How does a small helical protein hold on to a surface that mixes oily side chains with charged ones? Covering the oily parts sheds water, but any charge covered along the way needs a new partner. That is the problem posed by TusB, a sulfurtransferase complex subunit from a Candidatus Lokiarchaeota archaeon. Every structure and binding effect here is a model's educated guess, computed rather than measured.

Target: MNEKNTIVYLYGFSTRRDDLLESLIKILNEQIQQKVNTSIILIQDGVIGTSQKSKIPLALEKLIKLPITIYAIIPDMQARGIDSIDLRNNIKAIDYEDLVDILVASPKIVSWV

Starting binder, 63 residues: SREEELFRIILEIVRKMIKRAAEEFAASGGSEEEARKALERVEEMAQELMELFLRRIRERESQ

Folding the sequences together gives this model.
């Protein structure tokens, strides 16, 4: 695995803004095609819709089908009534300690917050 | 530097936490007491995040 070819995206806007998240998905698809090891961390309003119990926003549904690692931050989920036990498949719940570890370890971070 | 870039990202996350709390309070029409409690919760979350970040940076410097 080429760790030099790794990008982490932070996404903090509402997942109900289909146009914005779809724009990011186009970029993520380019990263995937270029074999970049790509992950995304959903924070703030970016956690909206990550519960299996809620309607999934259209763009979020597209995001979770990508071959990338998807994280959602527990404090922001809790603030919005989302229990991590109810997270959709392929989304991993992380706390602030995990967030810091990922950011510190990542060679490139792109922030959409 | 790398640490400065990370610090700037963490500060932007914190800034957004505070901005969001202020916007939600304004939209809710809540009391001054509810606003104070909401701001305190955001400040505690921001402090926790910053402390974790600084600790992790110091740990890397000691290696």
């Amino acid at each position: 695995m080429n760790e030099k070819n790794t990008i982490v995206y932070l996404y903090g806007f509402s997942t109900r803004r289909d146009d914005l998240l779809e724009s990011l998905i186009k970029i993520l698809n380019e990263q995937i095609q270029q074999k970049v090891n790509t992950s995304i961390i959903l924070i703030q309003d970016g956690v909206i819709g990550t519960s299996q119990k809620s309607k999934i926003p259209l763009a979020l549904e597209k995001l979770i089908k990508l071959p990338i690692t998807i994280y959602a931050i527990i404090p922001d989920m809790q603030a919005r009534g989302i229990d991590s036990i109810d997270l959709r498949n392929n989304i991993k719940a992380i706390d602030y300690e995990d967030l810091v570890d990922i950011l510190v370890a990542s060679p490139k971070i792109v922030s959409w917050v | 530097s790398r640490e400065e870039e990370l610090f700037r990202i963490i500060l932007e996350i914190v800034r957004k936490m505070i901005k969001r709390a202020a916007e939600e309070f304004a939209a809710s029409g809540g009391s001054e007491e509810e606003a104070r409690k909401a701001l305190e919760r955001v400040e505690e979350m921001a402090q926790e995040l910053m402390e974790l970040f600084l600790r992790r940076i110091r740990e890397r410097e000691s290696q």

Two binder helices meet the target. Each mutant is compared with the template, the best design so far, and every change is on the binder.

Problem: Would you keep the I9L, R20H, E48D mutant or drop it?

Solution: Drop it; predicted binding suffers. In the template, I9 rests on target I109, R20 pairs with target D45, and E48 lies against target Y96. The mutant has no reliable placement, so the blame can't be assigned.

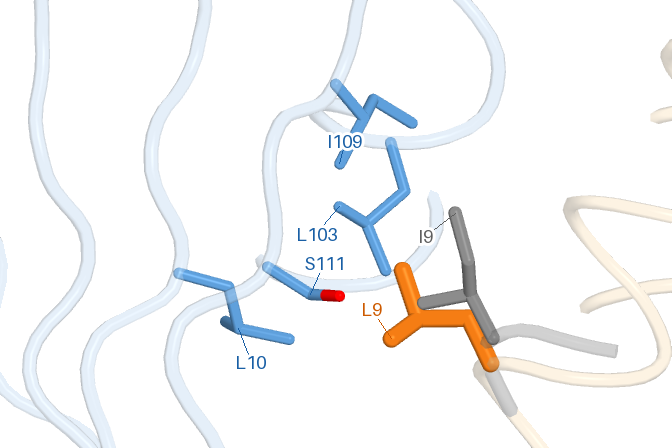
I9L near target L10, L103 and I109, with the old side chain gray, the new orange and the target blue. Here and below, any dashes link polar atoms that lie close in one sampled model; the text goes by what most predictions agree on, which may be fewer bonds.

Problem: Would R56K hurt the binder's grip?

Solution: No, modelled binding holds steady, and the template stays. On helix 2, lysine keeps arginine's salt bridges to target E97 and D101, though it loses touch with target V104. Either positive side chain seems to serve.

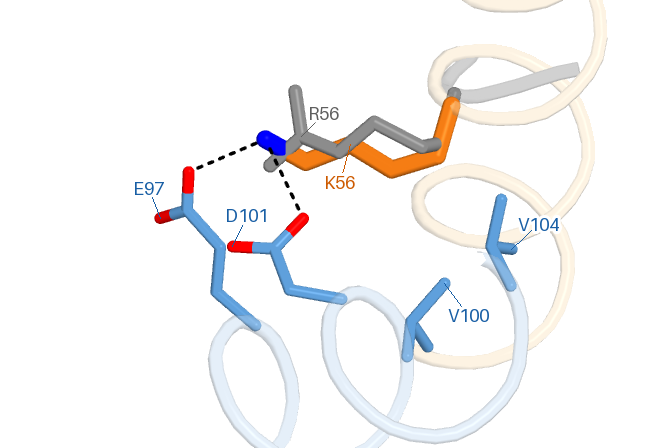
R56K with target E97, V100, D101 and V104.

Problem: Is the R2E, I9Y, I10V mutant going to bind worse?

Solution: No, about equally in the prediction, so it isn't adopted. Position 2 loses its hydrogen bonds to the backbone of target L103 and S106, while Y9 gains one to that of target I109. V10 stays peripheral. The binder shifts, breaking R20's salt bridge and rearranging helix 1's packing; gains and losses may cancel.

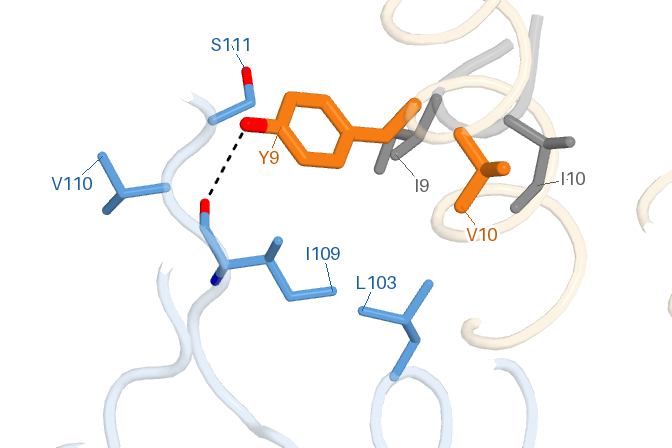
I9Y and I10V near target L103 and I109, with the old binder laid onto the new pose.

Problem: Does combining E5Y, F53W, R56D and R60E hurt binding?

Solution: Yes, badly, the model predicts, and it finds no convincing pose. Positions 5 and 53 were marginal contacts, but two arginines become acids near target E97 and D101. Repulsion is a plausible, unisolated cause.

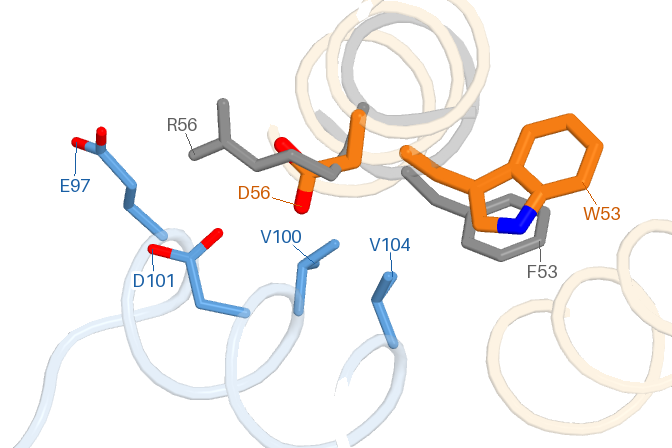
R56D and F53W with target E97, V100, D101 and V104.

Problem: Should the L6M, I9L, E48P mutant bind worse than the template?

Solution: Yes, it is predicted to be far worse, with no dependable pose. L6 and I9 covered target L103, V104 and I109. Reshaping them may spoil that fit, and proline may kink helix 2.

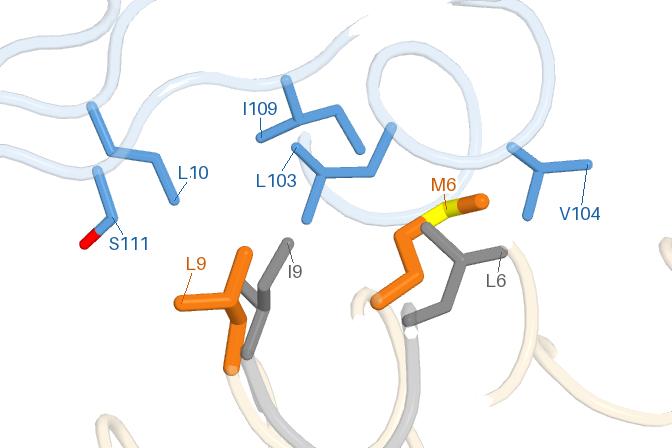
L6M and I9L near target L103, V104 and I109.

Problem: Keep or drop E48Q, F53R, R56Y, R60Y?

Solution: Drop it; computed binding suffers greatly. The pose is uncertain, but tyrosine can't replace R56's salt bridges, and F53R puts a charge near the oily target V100. Either could matter, as could the other changes.

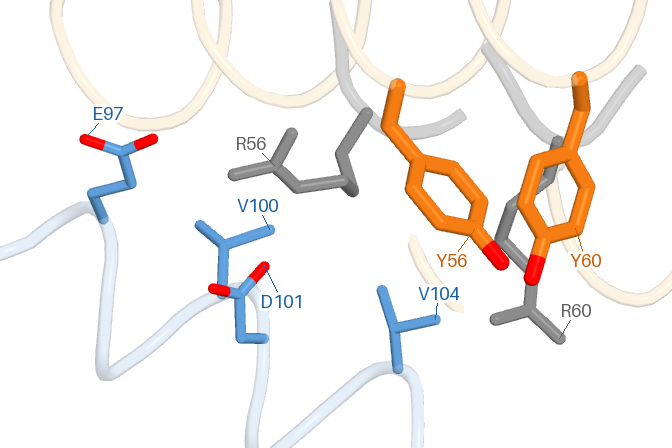
R56Y and R60Y with target E97, V100, D101 and V104.

Problem: Would R2Q, K16E, R55S and I57M together hurt the grip?

Solution: Yes, predicted binding weakens. R2 and K16 both donated hydrogen bonds to the target backbone, while R55 and I57 only grazed the target. Without a trustworthy pose, the cause stays open.

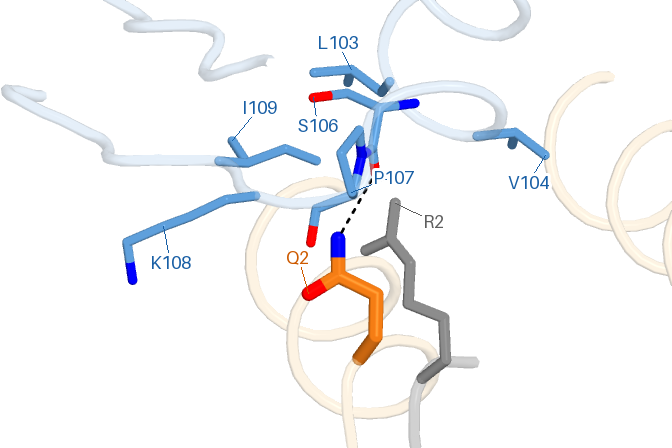
R2Q near target L103, V104 and S106.

Problem: Is the I57M mutant going to bind worse?

Solution: No, the model rates it about equal. Methionine settles on target V104, which isoleucine only brushed, but the template stays.

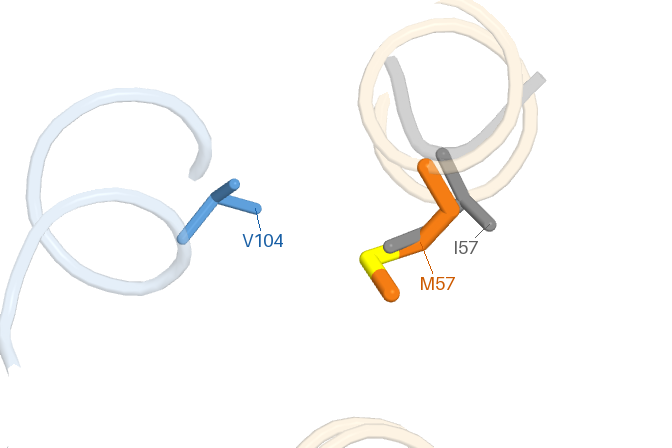
I57M with target V104.

Problem: Does the R2M, I13T, F53A combination hurt binding?

Solution: Yes, severely in the prediction, leaving no firm pose. Methionine can't make R2's hydrogen bonds, threonine offers less oily surface than the I13 that met target I43, and alanine removes a large ring. Their shares can't be separated.

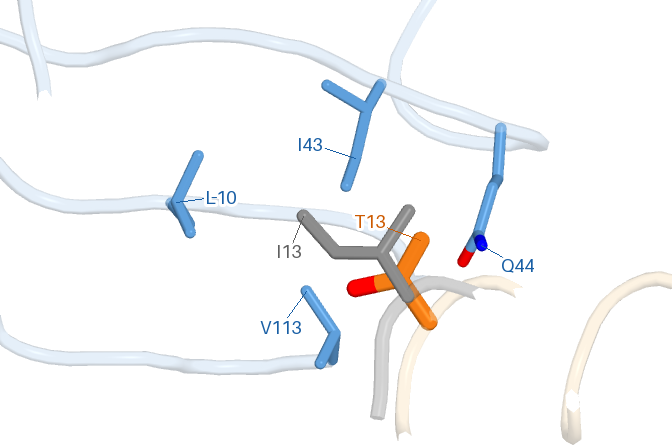
I13T near target I43 and Q44, with the mutant laid onto the template's pose.

Problem: Should K16G, R20K, I57M bind worse than the template?

Solution: No, it is expected to bind better, and becomes the template. G16 gives up lysine's hold on target V113, which binder E12 now touches. K20 loses the salt bridge to target D45 and lies against the like-charged target R80. M57 reaches target V104, and R2 adds a hydrogen bond to that residue's backbone. These contacts don't clearly explain the gain, and I57M alone was neutral.

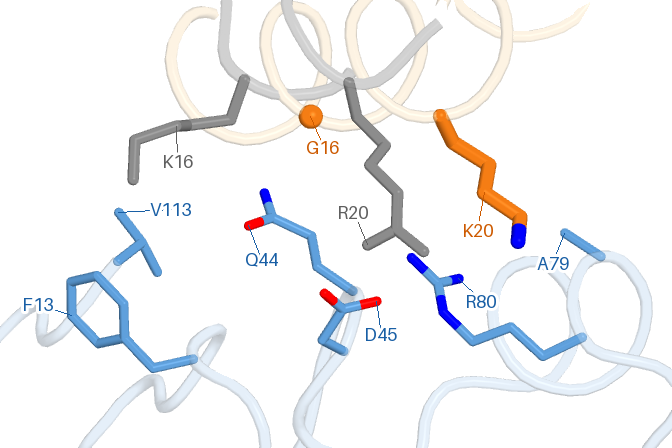
R20K and K16G near target Q44, D45, R80 and V113.

Problem: Would you keep or drop L6D?

Solution: Drop it; predicted binding falls sharply, and no pose is convincing. Leucine sat on target L103 and V104, where aspartate would presumably bury a charge without a partner.

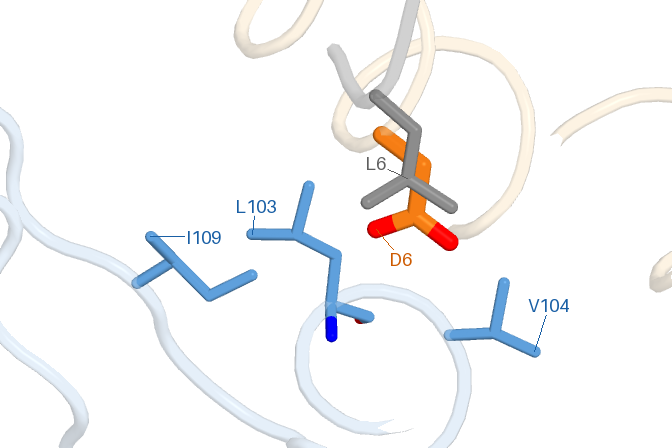
L6D with target L103, V104 and I109.

Problem: Would K20W hurt the grip?

Solution: No, it greatly improves modelled binding, giving a new template. Lysine held a positive charge beside target R80; tryptophan lays a broad, neutral ring on target A79. Better packing and relief from repulsion may both help.

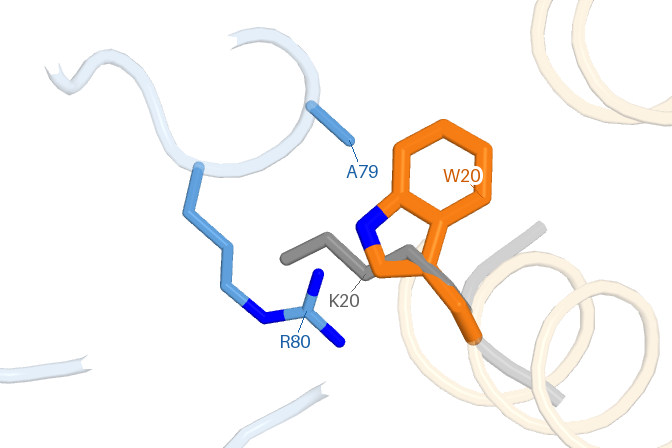
K20W with target A79 and R80.

Problem: Is W20Q going to bind worse?

Solution: Yes, far worse by prediction. Glutamine hydrogen-bonds to target R80 but leaves target A79. Since it too is neutral, tryptophan's advantage probably comes from its large ring and not merely from removing a charge.

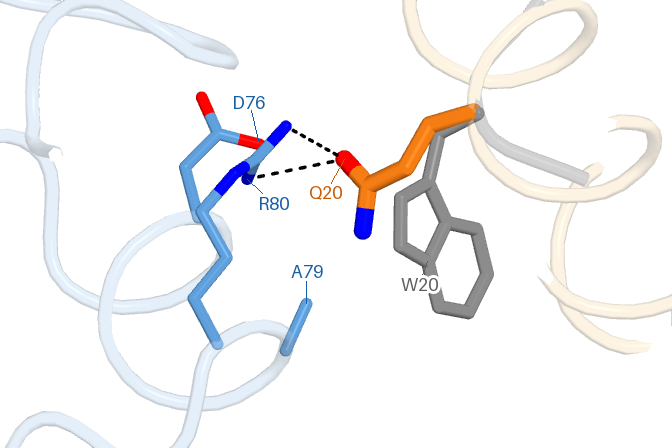
W20Q with target D76, A79 and R80.

Problem: Does the W20K, R56K, R60Y set hurt binding?

Solution: Yes, the computed loss is large. K56 keeps both salt bridges and Y60 touches target V104 and A105, but K20 is back beside target R80. Given the single changes already seen, losing tryptophan is the likeliest cause.

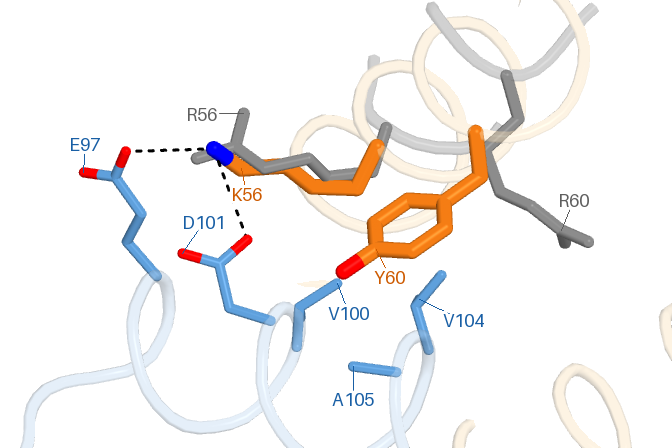
R56K and R60Y near target E97, D101, V104 and A105.

Problem: Should E12G, L52M, R56K, R60L bind worse than the template?

Solution: No, predicted binding is better, and all four changes carry forward. M52 takes over leucine's place on target Y96 and E97. K56 lies across target V100 and V104, pairing only with target D101, and binder M45 newly meets target P75. Meanwhile G12 loses glutamate's contacts with target S111 and V113, and L60 and M57 ease off target V104. Helix 2 may sit better, but no single change earns the credit.

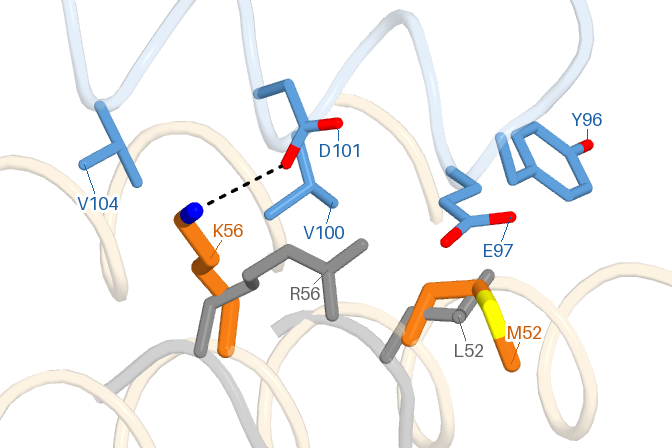
R56K and L52M near target Y96, E97, V100 and D101.

Problem: Keep or drop L49Y, M52L, F53W, K56H?

Solution: Drop it; modelled binding suffers heavily, with no reliable pose. Larger rings at 49 and 53 may crowd target Y96 and V100, and mostly neutral histidine is a poor substitute in the salt bridge to target D101. Position 52 simply regains its original leucine.

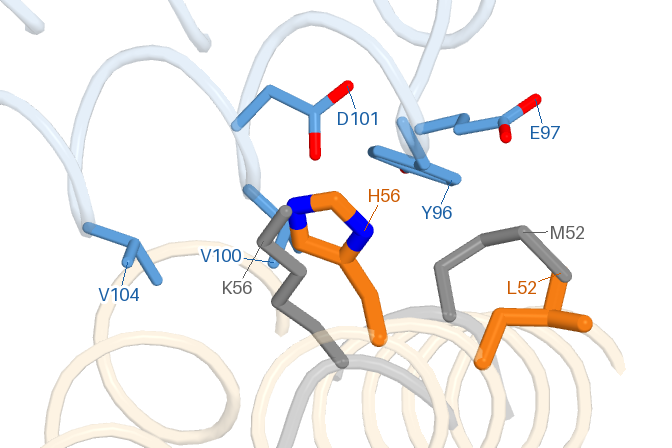
K56H and M52L near target Y96, E97 and D101, with the mutant laid onto the template's pose.

Problem: Would W20K, L39M and L60Y hurt the grip?

Solution: Yes, predicted binding weakens greatly. Position 39 stays clear of the target, Y60 reaches target V104, and K56 regains target E97, while M45 leaves target P75. Lysine again replaces the ring beside target R80, probably the main cost.

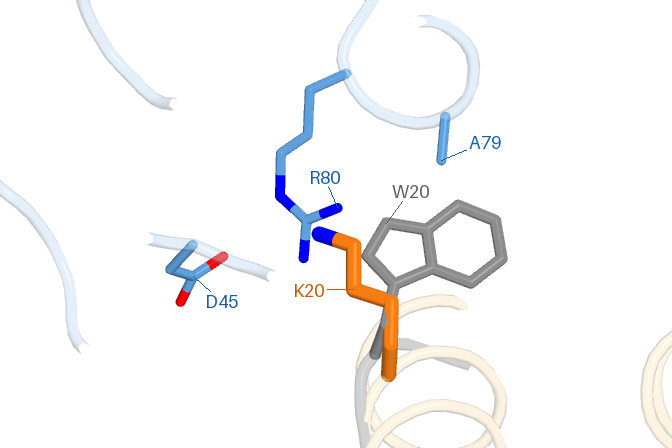
W20K with target D45, A79 and R80.

The best design carries E12G, K16G, R20W, L52M, R56K, I57M and R60L. It has a confidently modelled interface and is predicted to bind far better than the start.

Final binder: SREEELFRIILGIVRGMIKWAAEEFAASGGSEEEARKALERVEEMAQELMEMFLRKMRELESQ

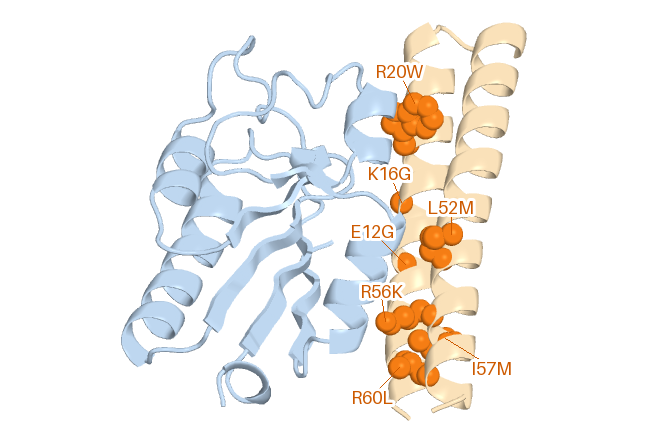
The final complex, target pale blue and binder pale orange, with changed side chains as orange spheres.

So what does TusB want? The predictions most clearly favor tryptophan at binder position 20, against target A79 and R80, and leucine at 6, on target L103 and V104. Also on helix 1, I9 covers target I109, and R2 bonds to the target backbone, though one mutant managed without it.

Binder M17, M45, E48, L49 and M52 gather around target Y96, and F53 covers target V100. This largely oily patch was never probed one change at a time. At 56, the predictions favor lysine or arginine facing target D101.

They argue against aspartate at 6 and lysine or glutamine at 20. More tentatively, because these came with other changes, avoid losing the positive charge at 56, replacing F53, or putting proline in helix 2.